# Mutating an antibody against a Mycolicibacterium smegmatis adhesin/hemolysin

The starting design is an antibody Fv whose heavy chain (VH) rests against an adhesin/hemolysin from Mycolicibacterium smegmatis, possibly one domain of it. Every structure and binding effect described here is predicted by computation, not measured.

Target: MDPSNVNNGGKWQAWQQIGYDVDSEVGRQSAASDVVAQIQSQLGSTPAEALPATKWGDRFQVNVPISGPSGDGTLVTVWQVENGVPRMITNFLKVWK

Starting design: VH: EVKLVESGGGLVKPGGSLKLSCAASGFTLEKLYMSWVRQTPEKRLEWVVSIKLGEKPKYLDSVKGRFTVSRDNARNILYLQMTSLRSEDTAMYFCAREVLRILLFYFVMDVWGAGTSVTVSS VL: DVLMTQTPLSLPVSLGDQASISCRSSQTLVKNNNYNAVDWFLQKPGQSPKLLIYKTSNRYSGVPDRFSGSGSGTDFTLKISRVEAEDLGVYYCFQRGTDTNTFGGGTKLEIK

A model of the two together, with the target as the first chain:
């Protein structure tokens, strides 16, 4: 699992809504570590959904449940597959009230 | 809860037709790959057909031209239209969903229905 | 077409025994989207098949660690370290091919 694939540009608001401390460097590092651990524990067992292909090949979406300190969300991950090798190309967190 | 329920089986004469249904709940059938698998009276399992987004279905050679898989995405139902039925088509018919394990890039049939029985007899 | 041959056809055991089931394919599948691997299913009486092992050696969710799979090329093995009553039934291996997919003939695990 690649921690650099967790998108935090302009999108920290959703992470804050489920209780992560996004305002300090220590808080952001702690959040990233926790989220990566949850992704690693669940990604291999979470079914992937097919998306329309692109000129670079097949794409899939994997929806990973995330439990934050004060709420839950769904990390939507989108994967590009080339020669049988998956690569995450984007992600974003969806939060329910 | 993820669930598949087959229906439409029965007794039919050779040369006859049946249309099997597989109702899916707990997931969107259109977004996943689906298969029909049958089990003969001798307990042999045979893969019959798979349907995948954006691709033509792939069929077991012995049913090609006689069976047609289709789906109604609005109702979340998978179908198997069977025609020109033969005695060797007698089996319990299961539908199964196929999910991709993204890290291994490997498809698995992880959830099966309970099956519907088809008997082709004179 | 790939032929999958399982041995033995019937495997009588006492509870607590170690069990070993073999699956052999008639050819190695070597194509771009080919999986040179097998899945293992258990079918208990009156039930549909249940996934145990996928891609040769990966246990599916909820499958006890007494089940293990191994193999490569054309030879694959499912092992049960200590057979329990809930493990009885018919085991099937399964392999995906280029155009078709094939199950083995089954191995019935039963009490002596």

Numbering is sequential along each chain, and antibody residues are marked VH or VL (light chain). In CDR-H3, VH L100, I102, F105 and F107 gather around target F60, and VH I102 also reaches target L43, V62, W79 and P86. In CDR-H1, VH K31 forms a salt bridge with target E49.

## VH L53->I / L103->G

Q: How do a CDR-H2 isoleucine and a CDR-H3 glycine fare?

A: The candidate scores far below the start and is dropped. VH L53 lay against target A50, and VH L103 against target L43 and G44. Glycine removes a hydrophobic side chain and loosens the loop, a plausible cost, but no reliable pose emerges to confirm it.

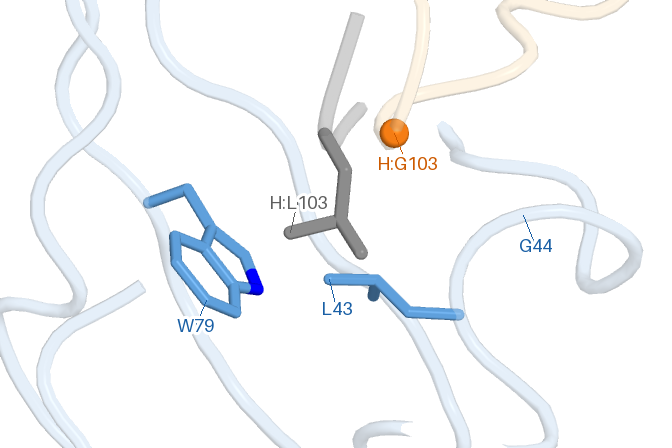
VH L103->G near target L43, G44 and W79, with the old side chain gray, the new orange and the target blue. In every panel, a dashed line is a polar contact in that particular model; the description keeps to bonds found in a majority of the models.

## VH V99->K / I102->P

Q: What do lysine and proline do in CDR-H3?

A: They rank far lower than the start, with no dependable placement. VH V99 touched target P47, and VH I102 filled the hydrophobic patch around target V62. A charge and a constrained backbone may both suit these nonpolar sites poorly.

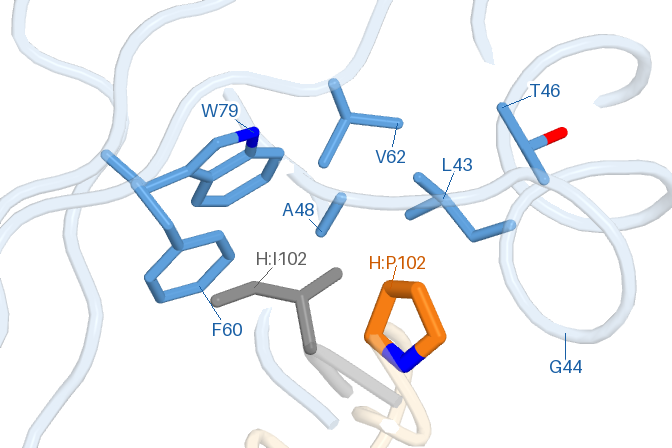
VH I102->P near target L43, F60, V62 and W79.

## VH L32->Y / R101->Y

Q: How do two tyrosines compare with the start?

A: They score above it, making this the best design so far. VH Y32 keeps leucine's contact with target E49. VH Y101 gives up arginine's hydrogen bonds to the target G44 and S45 backbone but lies along target S45, T46 and P47. That broader packing may outweigh the lost bonds and VH L53's lost contact with target A50, though neither tyrosine is tested alone.

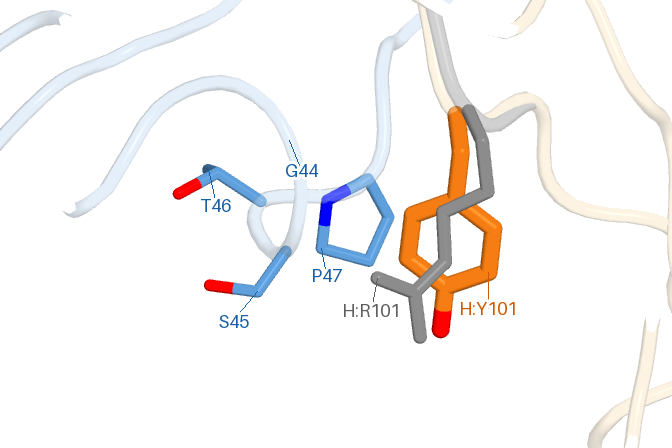
VH R101->Y beside target G44, S45, T46 and P47.

## VH Y32->N / Y33->F / E55->M / VL Y54->N

Q: What follows from changing both chains at once?

A: The candidate is far inferior by the score and is discarded. VH Y32 and Y33 met target E49 and F60, VH E55 sat near the like-charged target D58, and VL Y54 grazed target G44. Lost aromatic packing may outweigh any relief from repulsion, but the pose is too uncertain to tell.

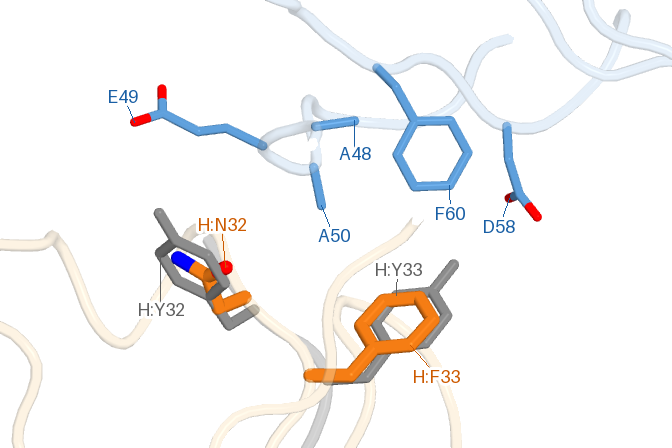
VH Y33->F / Y32->N near target E49, A50, D58 and F60.

## VH E55->D / F105->L

Q: What comes of two smaller side chains?

A: The candidate ranks about level with the best design so far and is not adopted. VH D55 no longer sits close to target D58. VH L105 keeps target V81 and G84 and trades F60 for P86, while VH L53 regains target A50. Leucine appears tolerable here.

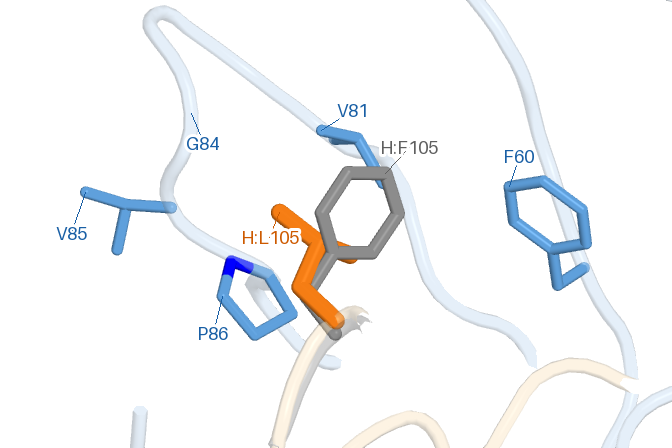
VH F105->L near target F60, V81, G84 and P86.

## VH L103->I / VL T98->P

Q: How do isoleucine in CDR-H3 and proline in CDR-L3 fare?

A: The pair is expected to help and is carried forward. VH I103 covers target L43 and G44 as leucine did, VL 98 has no lasting target contact either way, and VH L53 returns to target A50. Both new residues restrict the backbone and might steady their loops, but the contacts leave the gain largely unexplained.

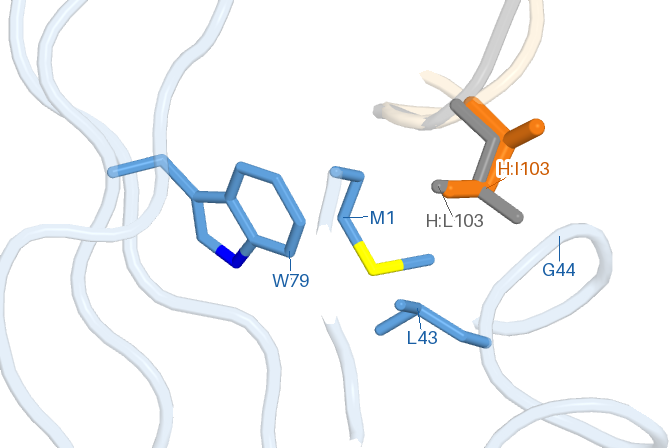
VH L103->I near target L43, G44 and W79.

## VH L100->P / I102->L

Q: What happens with proline and leucine in CDR-H3?

A: The candidate ranks far below the best design so far and yields no trustworthy pose. VH L100 touched target A48 and F60 and shared a backbone hydrogen bond with A48. Proline lacks an amide hydrogen and could disrupt that pairing, while leucine could fit VH I102's patch differently.

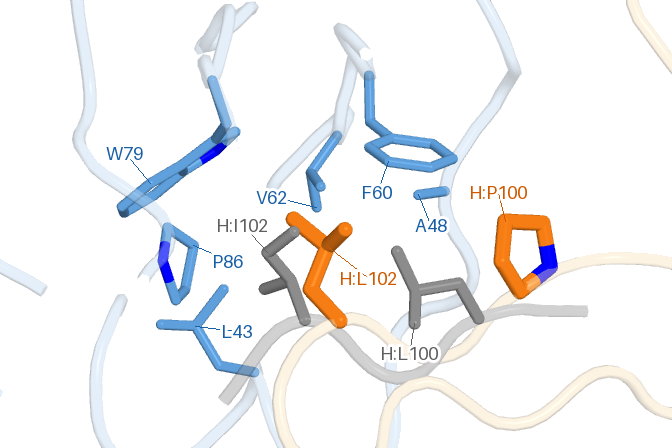
VH I102->L / L100->P near target A48, F60, V62 and W79.

## VH Y101->S / I102->R

Q: How do two neighbouring polar residues fare?

A: They are expected to hurt greatly, and no clear pose forms. Serine removes the ring lying along target S45 to P47, and arginine brings a charge to the patch of target L43, V62, W79 and P86. Either could be costly.

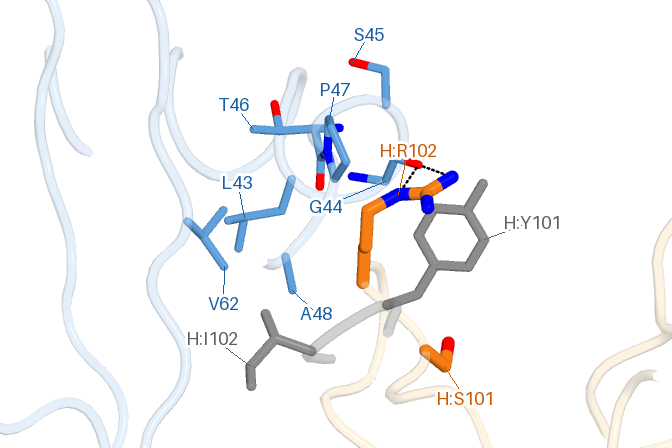
VH I102->R / Y101->S near target L43, S45, P47 and V62.

## VH L53->S / L100->G / I102->M / F105->I

Q: What does reshaping four hydrophobic residues do?

A: The result scores far below the best design so far, its placement unresolved. Serine and glycine remove side chains that met target A50 and L51, and A48 and F60, respectively. The other two mutations alter the shapes facing target P86. The combined loss of fit is a likely cause.

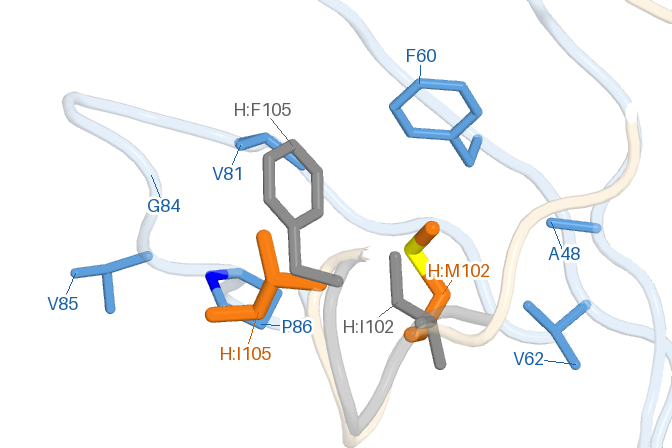
VH I102->M / F105->I near target F60, V62, V81 and P86.

## VH K31->R / L53->I / P57->A / F105->Y

Q: What about mutations in all three VH CDRs?

A: The candidate is superior by the score and becomes the best design so far. VH R31 preserves the salt bridge to target E49 and the backbone bond to A50. VH I53 adds target P52 to A50 and L51, and VH Y105 stays on target V81, G84 and P86.

VH A57 makes no stable contact, but removing proline may let CDR-H2 resettle: VH K52 now pairs with target D58, and VH E55's repulsion disappears. VH Y33 also gains target A50. No single mutation can take the credit, though this result suggests glycine caused the earlier failure of VH L53->I / L103->G.

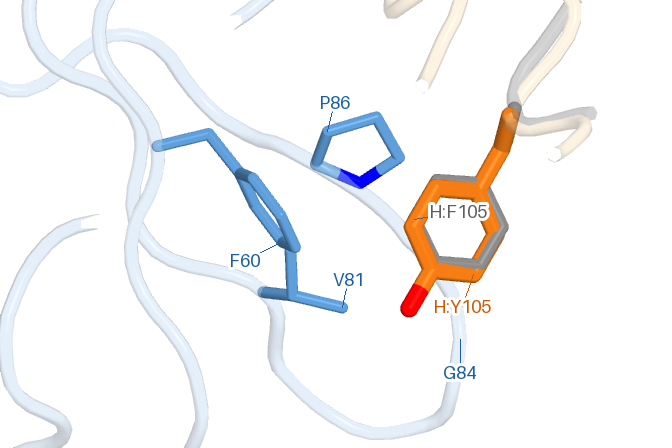
VH F105->Y near target F60, V81, G84 and P86.

## VH R31->L / I102->R

Q: What if arginine leaves one loop and enters another?

A: The candidate ranks far lower and cannot be placed reliably. Leucine cannot form the salt bridge with target E49, and arginine again faces the hydrophobic patch around target V62. Both look like chemical mismatches.

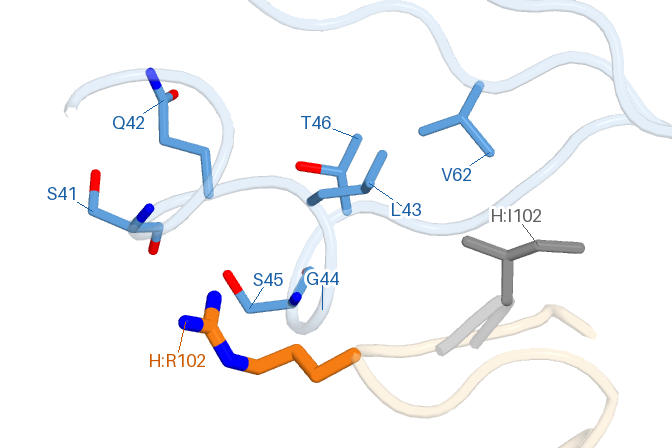
VH I102->R near target L43, G44 and V62, with the variant laid onto the earlier design's pose.

## VH Y101->G / Y105->L

Q: What does replacing two CDR-H3 tyrosines do?

A: It is expected to hurt badly, and the pose shifts. VH G101 only brushes target Q42 and L43, and VH L105 moves to target W79 and P86. VH Y32 and Y33 gain hydrogen bonds, but the backbone bond to target A48 and the salt bridge to target D58 vanish. Since leucine at VH 105 was tolerated earlier, glycine is the likelier cause.

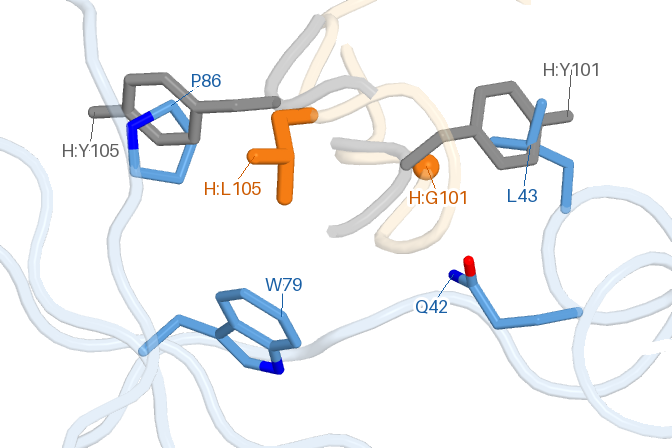
VH Y105->L / Y101->G near target Q42, L43, W79 and P86, with the old binder laid onto the new pose.

## VH L100->I / Y105->L

Q: How do two aliphatic replacements compare?

A: They score below the best design so far and are not kept. Both positions retain their contacts, including the backbone bond to target A48. However, VH I102 loses target L43, and VH I103 trades target G44 for W79, suggesting that a change of shape disturbs the neighbours' packing.

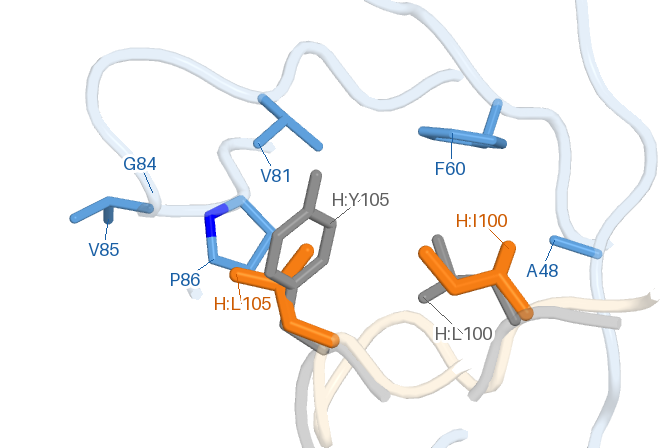
VH L100->I / Y105->L near target A48, F60, V81 and P86.

## VH R31->F / Y32->S / Y101->G / Y105->F

Q: How does this rearrangement of aromatic residues fare?

A: It is far inferior by the score, with no credible pose. VH R31 and Y32 both engaged target E49, and VH Y101 covered target S45 to P47. Losing that charge and those rings probably matters more than losing the VH Y105 hydroxyl.

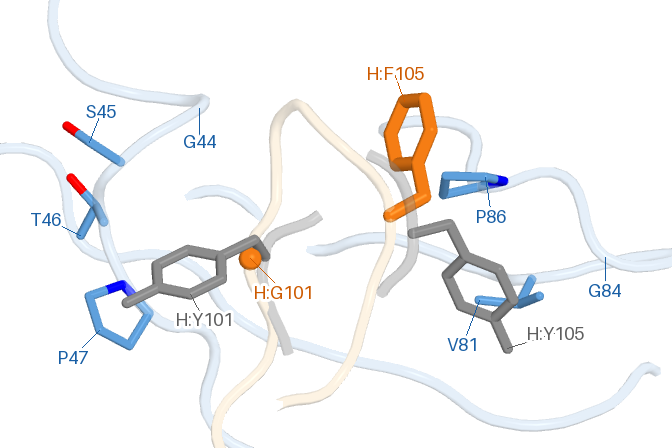
VH Y105->F / Y101->G near target S45, P47, V81 and P86, with the variant laid onto the earlier design's pose.

## VH I103->G / Y105->F

Q: What do glycine and phenylalanine do together?

A: They rank far below the best design so far. VH F105 keeps tyrosine's contacts, while VH G103 exchanges packing on target L43 and G44 for a backbone hydrogen bond to L43. VH Y32 and Y33 gain hydrogen bonds, but the salt bridge to target D58 is lost. Phenylalanine served in earlier designs, so suspicion falls on glycine.

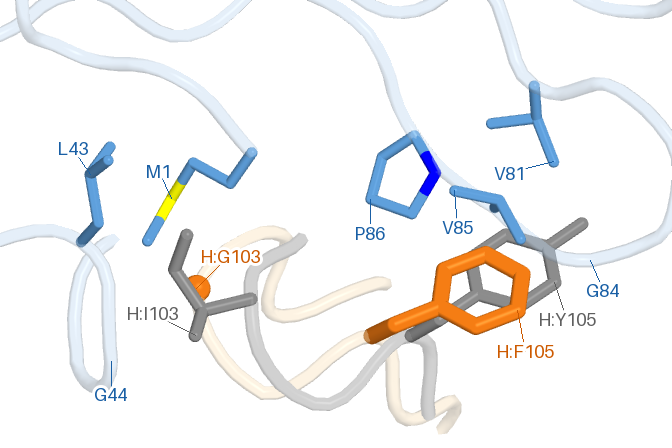
VH Y105->F / I103->G near target L43, G44, V81 and P86.

## VH R31->N / L100->G / Y101->F / F107->L

Q: What follows from trimming four side chains?

A: The candidate scores far lower, and its pose is uncertain. Asparagine removes the charge facing target E49, and VH 100 and 107 both lose bulk beside target F60. These losses could explain the drop, leaving the effect of VH Y101->F unknown.

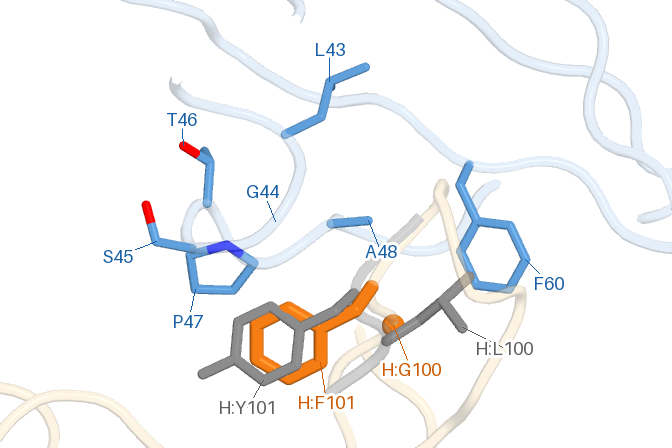
VH Y101->F / L100->G near target S45, P47, A48 and F60.

## The final design

The best design overall carries VH K31->R / L32->Y / L53->I / P57->A / R101->Y / L103->I / F105->Y / VL T98->P. It ranks far above the start, with a confidently predicted interface.

Final design: VH: EVKLVESGGGLVKPGGSLKLSCAASGFTLERYYMSWVRQTPEKRLEWVVSIKIGEKAKYLDSVKGRFTVSRDNARNILYLQMTSLRSEDTAMYFCAREVLYIILYYFVMDVWGAGTSVTVSS VL: DVLMTQTPLSLPVSLGDQASISCRSSQTLVKNNNYNAVDWFLQKPGQSPKLLIYKTSNRYSGVPDRFSGSGSGTDFTLKISRVEAEDLGVYYCFQRGPDTNTFGGGTKLEIK

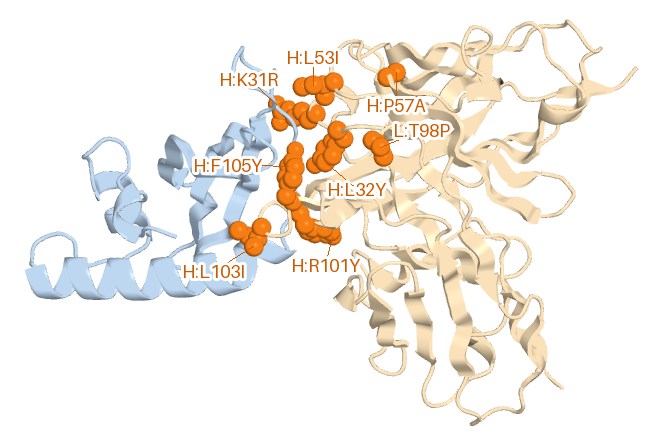
The final complex, with the target pale blue, the antibody pale orange and side chains that differ from the start as orange spheres.

## What this target wants

The predictions favor a largely hydrophobic CDR-H3. Isoleucine at VH 102 fits target L43, V62, W79 and P86, and every candidate replacing it scores far lower, though always alongside other mutations. VH L100 and F107 cover target F60, with VH L100 also bonding to the target A48 backbone. The favored loop has tyrosine at VH 101 along target S45 to P47, isoleucine at VH 103 against target L43 and G44, and an aromatic ring at VH 105 beside target V81, G84 and P86.

Around this core, the predictions favor positive charges at VH 31 and 52 for target E49 and D58, tyrosines at VH 32 and 33, and a branched hydrophobic residue at VH 53 for target A50 to P52. They disfavor combinations that put glycine at VH 100, 101 or 103, proline at VH 100 or 102, a charge at VH 102, or a neutral residue at VH 31.